Tuning a minibinder against a DUF4065 protein

The surface this binder covers combines helices, strands and loops, with exposed aromatic rings among charged side chains. It belongs to a DUF4065 domain-containing protein from Alphaproteobacteria, and the binder is a helical chain of 78 residues.

Target sequence: MSDFKIEEVINIIQDAGGKIVGRTRLQKIAYLLTATGLDGNFSFSYKHYGPFSETLASSAEIGALVGKLNEVQKQTSWGGTYSIYTADENAQEKDHSARSMLASIASDSNSIELELAATAVFLAYEGYEDAWEETAQRKPEKASPEHLENAKTLLKKLATVSVPRPLPTTLLN

Starting binder: MSPAERRREKERLEREAGERAARENAERARRGEAEKIRRVQRKVAKFIRKLGSERLEEKFKRKYGYTDEEYEELVRSP

Structure prediction before any mutation:
């Protein structure tokens, strides 16, 4: 059990308003909490498709299997599957904490724009000179001019939250 | 907006989010992220084996669609 951080996953779901639809969305919200210094429980590495924490993924799967984390699997009409993660809200912490404010902004965002924003943050911290350009090159099917502009707007919204590690200013032009 | 209209809007937004999440899962499998997914599942399966819970092993196999043979191969893989 010490190798898994199940309660820490539950806390993220609570910060996001008690429901997160999709494993990828859970990863992006957790990454933004980590990148801003609001969470420190998960390490993220970049793969070809964005930042990813194996500990977060395995903790969510273990938590669901043992019944500590609520997960419902659903199937689309074309046979695709996805998961919905739920947790009881902690109304006091949710309403007033930097974690809940940042997670709620991310949770309310479009999934493509959230992915683009999280990717740009990661690439900026990896030292890419133009993280938005690199993001667009890595995700050409998702990085329409409109999606990129909205992802930049999303990042500006996230930057309004007072956090231990401010987002790189080069992303906020 | 009435309570009924608000409920229908909430359900529509959830379905749209689910469609996007399912498309993301299919895209990850298509783009060769199967190794990352399998590595996570292997770590989970090895942990369950260490716990010694037959019930959790059956739940795992059912959830992820493993046959008994595939599950034993997964647990034994390095």
């Amino acid at each position: 059990m010490s190798d898994f951080k199940i309660e820490e996953v539950i806390n993220i779901i609570q910060d996001a308003g008690g429901k997160i639809v999709g494993r990828t969305r859970l990863q992006k919200i957790a990454y933004l909490l980590t990148a801003t210094g609001l969470d420190g429980n998960f390490s993220f590495s970049y793969k070809h498709y964005g930042p990813f924490s194996e500990t977060l993924a395995s903790s969510a799967e273990i938590g669901a299997l043992v019944g500590k984390l609520n997960e419902v699997q659903k199937q689309t009409s074309w046979g695709g599957t996805y998961s919905i993660y739920t947790a009881d809200e902690n109304a006091q912490e949710k309403d007033h904490s930097a974690r809940s404010m940042l997670a709620s902004i991310a949770s309310d965002s479009n999934s493509i724009e959230l992915e683009l924003a999280a990717t740009a943050v990661f690439l900026a911290y990896e030292g890419y000179e133009d993280a938005w350009e690199e993001t667009a090159q890595r995700k050409p099917e998702k990085a329409s001019p409109e999606h990129l502009e909205n992802a930049k707007t999303l990042l500006k919204k996230l930057a309004t939250v007072s956090v231990p590690r401010p987002l790189p200013t080069t992303l906020l032009n | 907006m009435s309570p009924a209209e608000r409920r229908r809007e909430k359900e529509r937004l959830e379905r749209e989010a689910g469609e996007r999440a399912a498309r993301e899962n299919a895209e990850r499998a298509r783009r060769g992220e199967a190794e990352k997914i399998r590595r996570v599942q292997r770590k989970v399966a090895k942990f369950i084996r260490k716990l010694g819970s037959e019930r959790l092993e059956e739940k795992f196999k059912r959830k992820y669609g493993y046959t008994d043979e595939e599950y034993e191969e997964l647990v034994r893989s390095p």

Every structure and effect on binding here is a computed estimate, not a measurement. Each step edits the best binder so far, called the reference. Residues belong to the binder unless marked as the target's.

Q: In helix 1, R20 touches target S111, while R31 makes a salt bridge to target E141 and a backbone hydrogen bond to target Y49. Is R20H+R31T predicted to bind more poorly than the start?

A: No, more strongly, and it becomes the reference. H20 reaches target I112 as well as S111, while T31 has no steady partner. E24 and R28 gain hydrogen bonds to target T24. The helix may sit better, though neither edit can be credited alone.

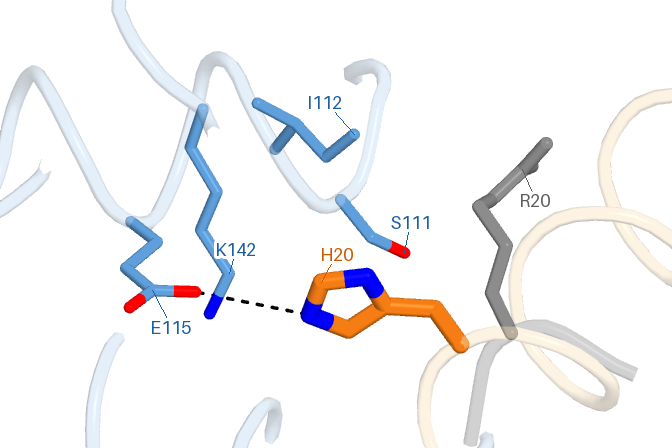
R20H near target S111 and I112, with the old side chain gray, the new one orange and target residues blue. Each close-up shows one of several predicted models, with close polar atoms joined by dashes; only those that persist from model to model count as bonds in the text.

Q: V40 in helix 2 rests against target F52, A57 and S58, and K59 in helix 3 hydrogen-bonds to the backbone of target L65. Is V40M+K59T likely to make the binder stickier?

A: No, predicted binding weakens. M40 trades target F52 for E61, and T59 loses the hydrogen bond. Methionine may be too long for its site, threonine too short, or both.

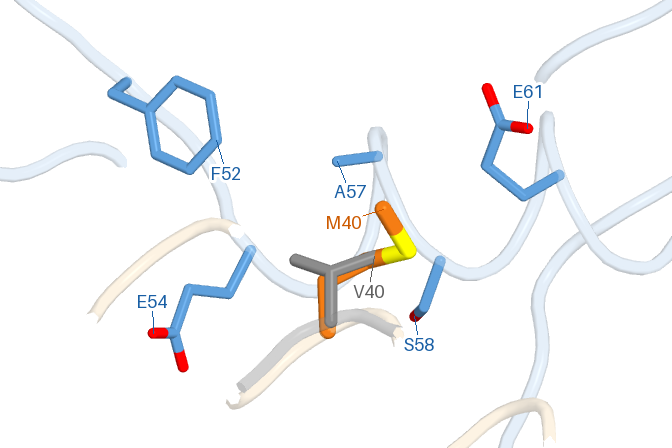
V40M among target F52, A57, S58 and E61.

Q: E19 in helix 1 touches target T76 and hydrogen-bonds to target W78, while Y64 in helix 3 hydrogen-bonds to target E61. Does E19D+Y64L make the binder less sticky?

A: No, it is predicted to be about as sticky, and the reference stays. D19 only grazes its partners and L64 has no steady contact. Both bonds seem dispensable, or new contacts elsewhere compensate.

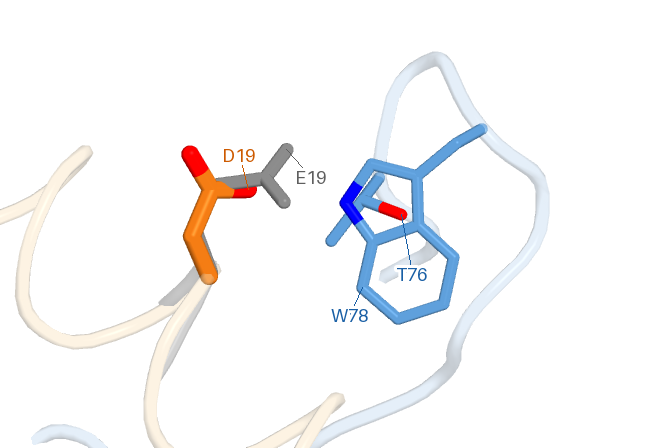
E19D beside target T76 and W78.

Q: K36 in helix 2 lies against target F52. Would a colleague be justified in expecting K36V to bind more poorly?

A: No, modelled binding strengthens, and the edit is kept. V36 touches both target K47 and F52. Valine probably suits the aromatic ring while removing a positive charge near the target's lysine.

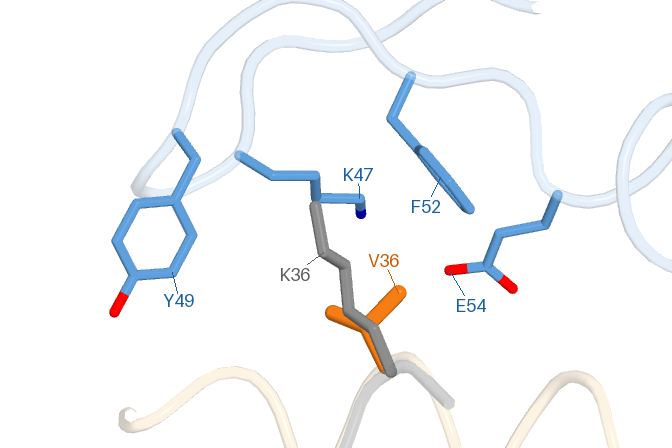
K36V beside target K47 and F52.

Q: E19 meets target T76 and W78, and V40 now meets target E54, A57 and S58. Is E19I+V40R likely to add stickiness?

A: No, predicted binding falls sharply. I19 loses the hydrogen bond. R40 forms a salt bridge to target E54, but R39 loses its own, and V36 leaves target F52. Since position 19 tolerated lost contacts earlier, crowding by arginine is the likelier cause.

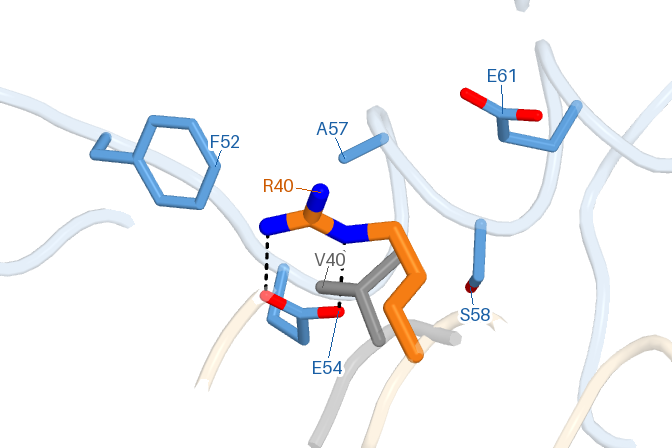
V40R among target E54, A57 and S58.

Q: In helix 1, K10 forms a salt bridge with target D108, and A21 touches target Y82. Does K10L+A21L loosen the binder's hold?

A: Yes, the computed hold is weaker. L10 has no steady partner, L21 meets target V21 instead, and A22 also loses target Y82. The missing charge pair or the bulk at a close approach could be responsible.

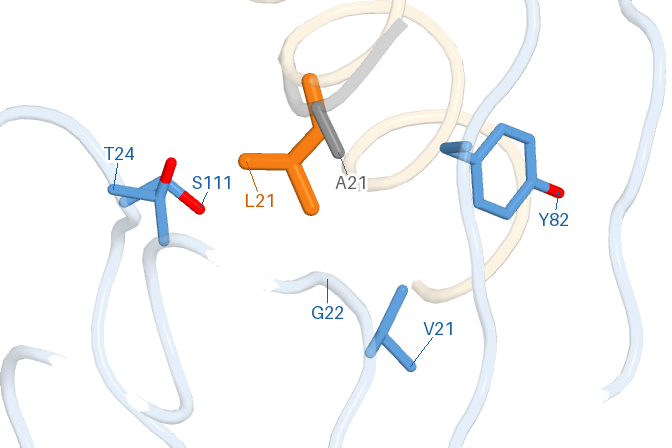
A21L near target V21 and Y82.

Q: In helix 2, E33 touches target Y49, and R39 pairs with target E54 while lying near target K47. Is it true that E33D+R39V binds more poorly?

A: No, predicted binding is comparable, and neither edit is kept. D33 shifts to target H48, and V39 only brushes target E54. Relief from repulsion by the target's lysine may offset the lost salt bridge.

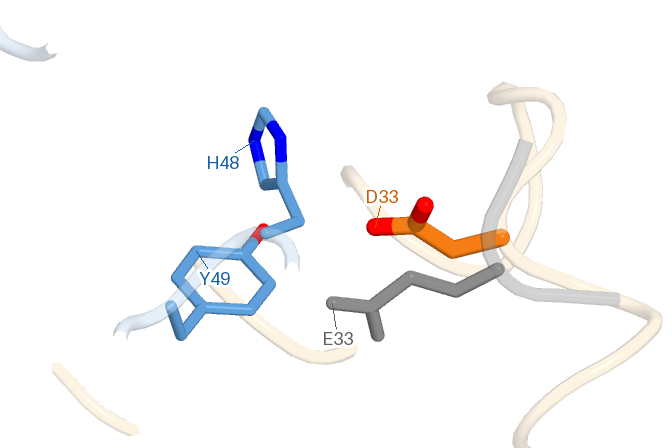
E33D beside target H48 and Y49.

Q: L13 in helix 1 touches target D108, and E33 still lies against target Y49. Is L13F+E33M likely to be stickier?

A: Yes, it is predicted to be stickier and becomes the reference. F13 spreads over target R25, D108 and S109, and M33 over target H48, Y49 and F52. Flexible, nonpolar methionine plausibly suits that aromatic cluster, though the broad phenylalanine ring may matter as much.

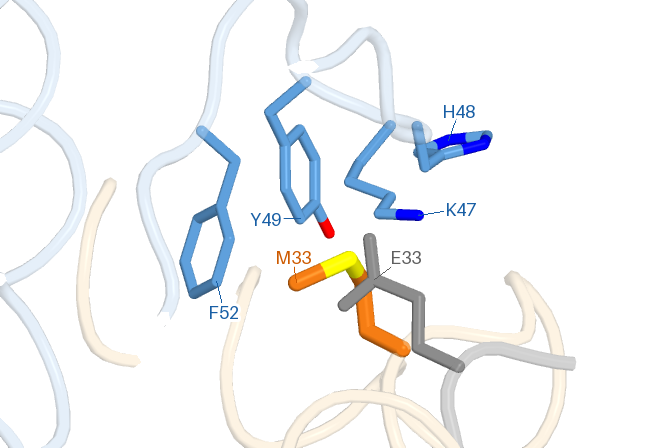
E33M among target H48, Y49 and F52.

Q: M33 occupies that cluster, while K63 in helix 3 forms salt bridges with target E61 and E71. Does M33W+K63N reduce stickiness?

A: Yes, the predicted loss is large. W33 exchanges target H48 for K47, and N63 loses both bridges. Giving up those charge pairs probably hurts, and rigid tryptophan may also fit less well.

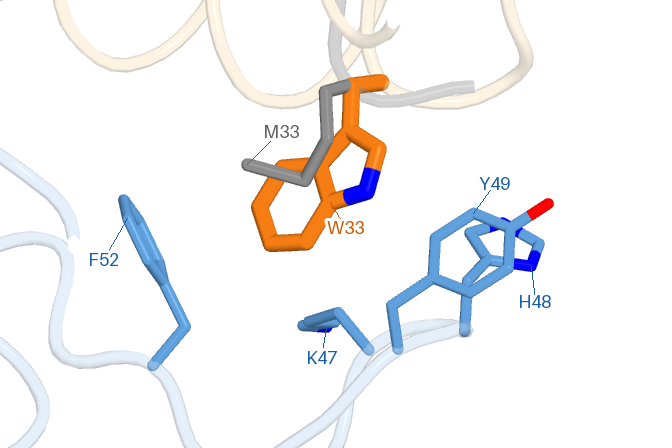
M33W among target K47, H48, Y49 and F52.

Q: In helix 1, A22 nestles against target W78, G80, T81 and Y82, a turn from E19 and its bond to target W78. Should we expect E19N+A22Q to bind more poorly?

A: Yes, modelled binding is far weaker. N19 touches target W78 without bonding. Q22 takes up that bond and adds target T76, but A26 loses the tryptophan. Glutamine may wedge apart a close fit despite its extra contacts.

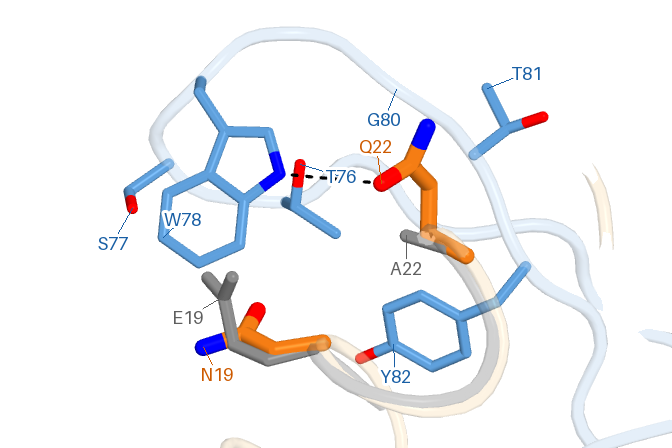
E19N+A22Q near target T76, W78, G80, T81 and Y82.

Q: E19 retains its contacts with target T76 and W78, and F60 in helix 3 only skims target L65. Is E19S+F60Y likely to tighten binding?

A: No, predicted binding weakens. S19 scarcely reaches its partners, while Y60 rests on target L65 and hydrogen-bonds to target E61. Since D19 lost similar contacts without a net penalty, the contacts do not settle the cause.

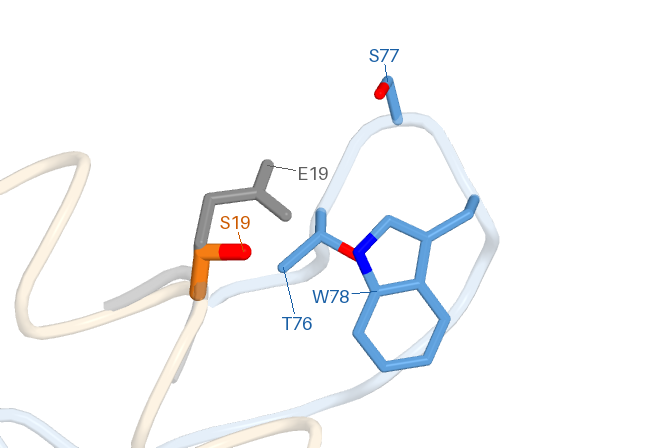
E19S beside target T76, S77 and W78.

Q: N25 in helix 1 hydrogen-bonds to the backbone of target T81. Does N25R leave the binder less sticky?

A: Yes, far less in the prediction. R25 only brushes target W78, G79 and G80, the binder shifts position, and A17 and E19 lose contacts. Asparagine's short amide probably anchors the helix at a spacing that arginine cannot match.

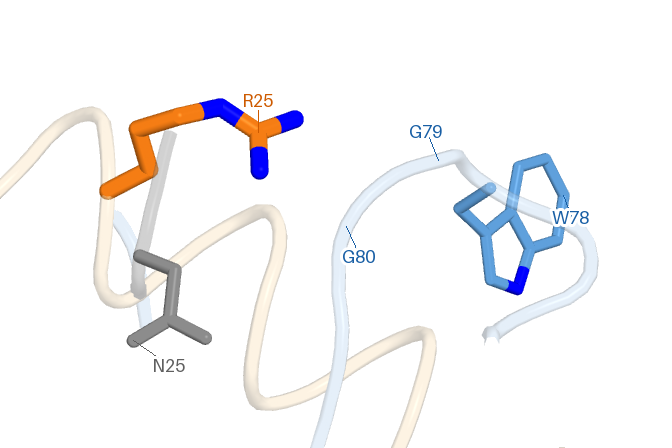
N25R near target W78, G79 and G80, with the old binder laid onto the new pose.

Q: E24 in helix 1 hydrogen-bonds to target T24, touches target Y49 and sits near the like charge of target E115. Is E24Q a poorer binder?

A: No, computed binding is comparable, so the reference stands. Q24 keeps those contacts and adds a hydrogen bond to target E115 and a backbone one to target Y49. The contacts do not explain why this brings no gain.

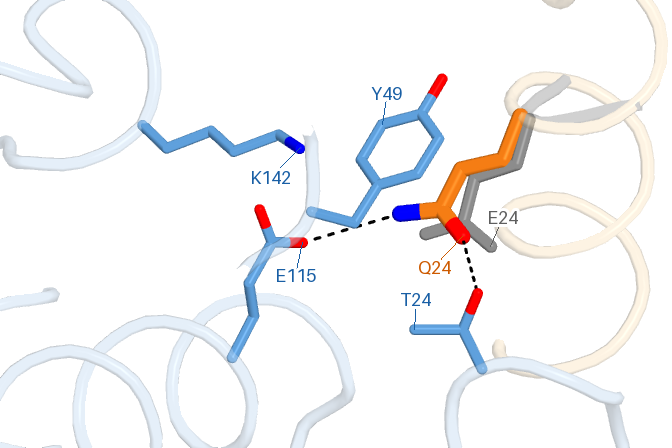
E24Q among target T24, Y49 and E115.

Q: A22 sits against target W78, G80, T81 and Y82, and E27, further along helix 1, hydrogen-bonds to target Y49. Is A22S+E27Y likely to be stickier?

A: No, it is predicted to be much less sticky. S22 bonds to the backbone of target T81 but loses target W78. Y27 keeps the bond to target Y49, while E24 loses target T24 and Y49. A hydroxyl in a tight site or a bulky ring nearby may unseat the helix.

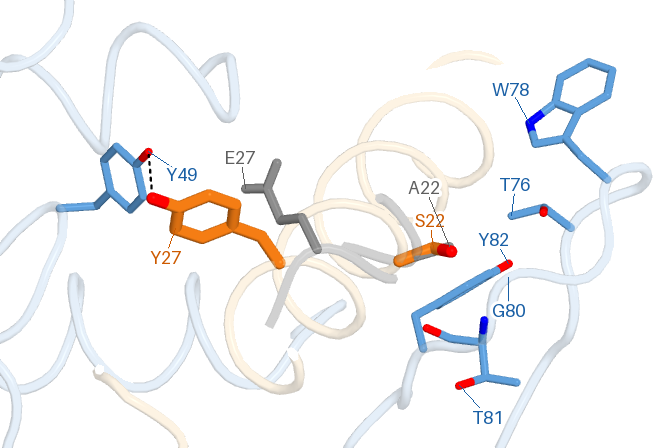
A22S+E27Y near target Y49, W78, T81 and Y82.

Q: H20 touches target S111 and I112, and T31 now touches target H48. Does H20N+T31R lessen stickiness?

A: Yes, predicted binding drops. N20 loses target I112, and R31 lies near the like charge of target K142. Either could hurt, consistent with the first step.

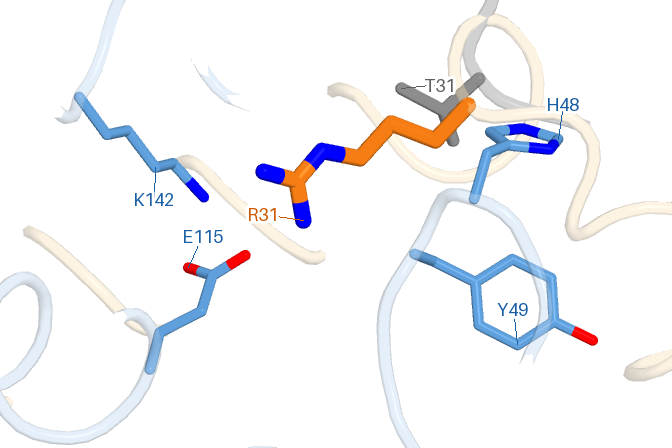
T31R near target H48, Y49 and K142.

The best design overall carries L13F+R20H+R31T+E33M+K36V and is predicted to bind far better than the start, with a confidently modelled interface.

Final binder: MSPAERRREKERFEREAGEHAARENAERARTGMAEVIRRVQRKVAKFIRKLGSERLEEKFKRKYGYTDEEYEELVRSP

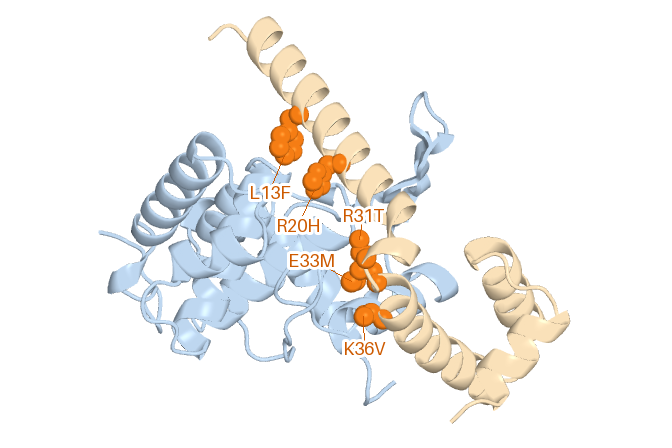
The final complex, with the target pale blue, the binder pale orange and side chains that differ from the start as orange spheres.

Along helix 1, the predictions favor a close fit: N25 bonded to the backbone of target T81, and small alanines at 21 and 22 against target Y82. They also favor rings at 13 and 20 and threonine at 31. In helix 2, they prefer nonpolar side chains of modest size, with M33 and V36 on the target's aromatic loop and V40 against its adjoining helix. In helix 3, they favor keeping K59 for the backbone of target L65 and K63 for target E61 and E71.

Of these preferences, only those at 25 and 36 rest on single edits, so the others are less certain. The predictions argue against bulk at 21, 22, 25 and 40, against polar replacements for A22, and against assuming that an extra hydrogen bond or salt bridge will pay for a disturbed fit.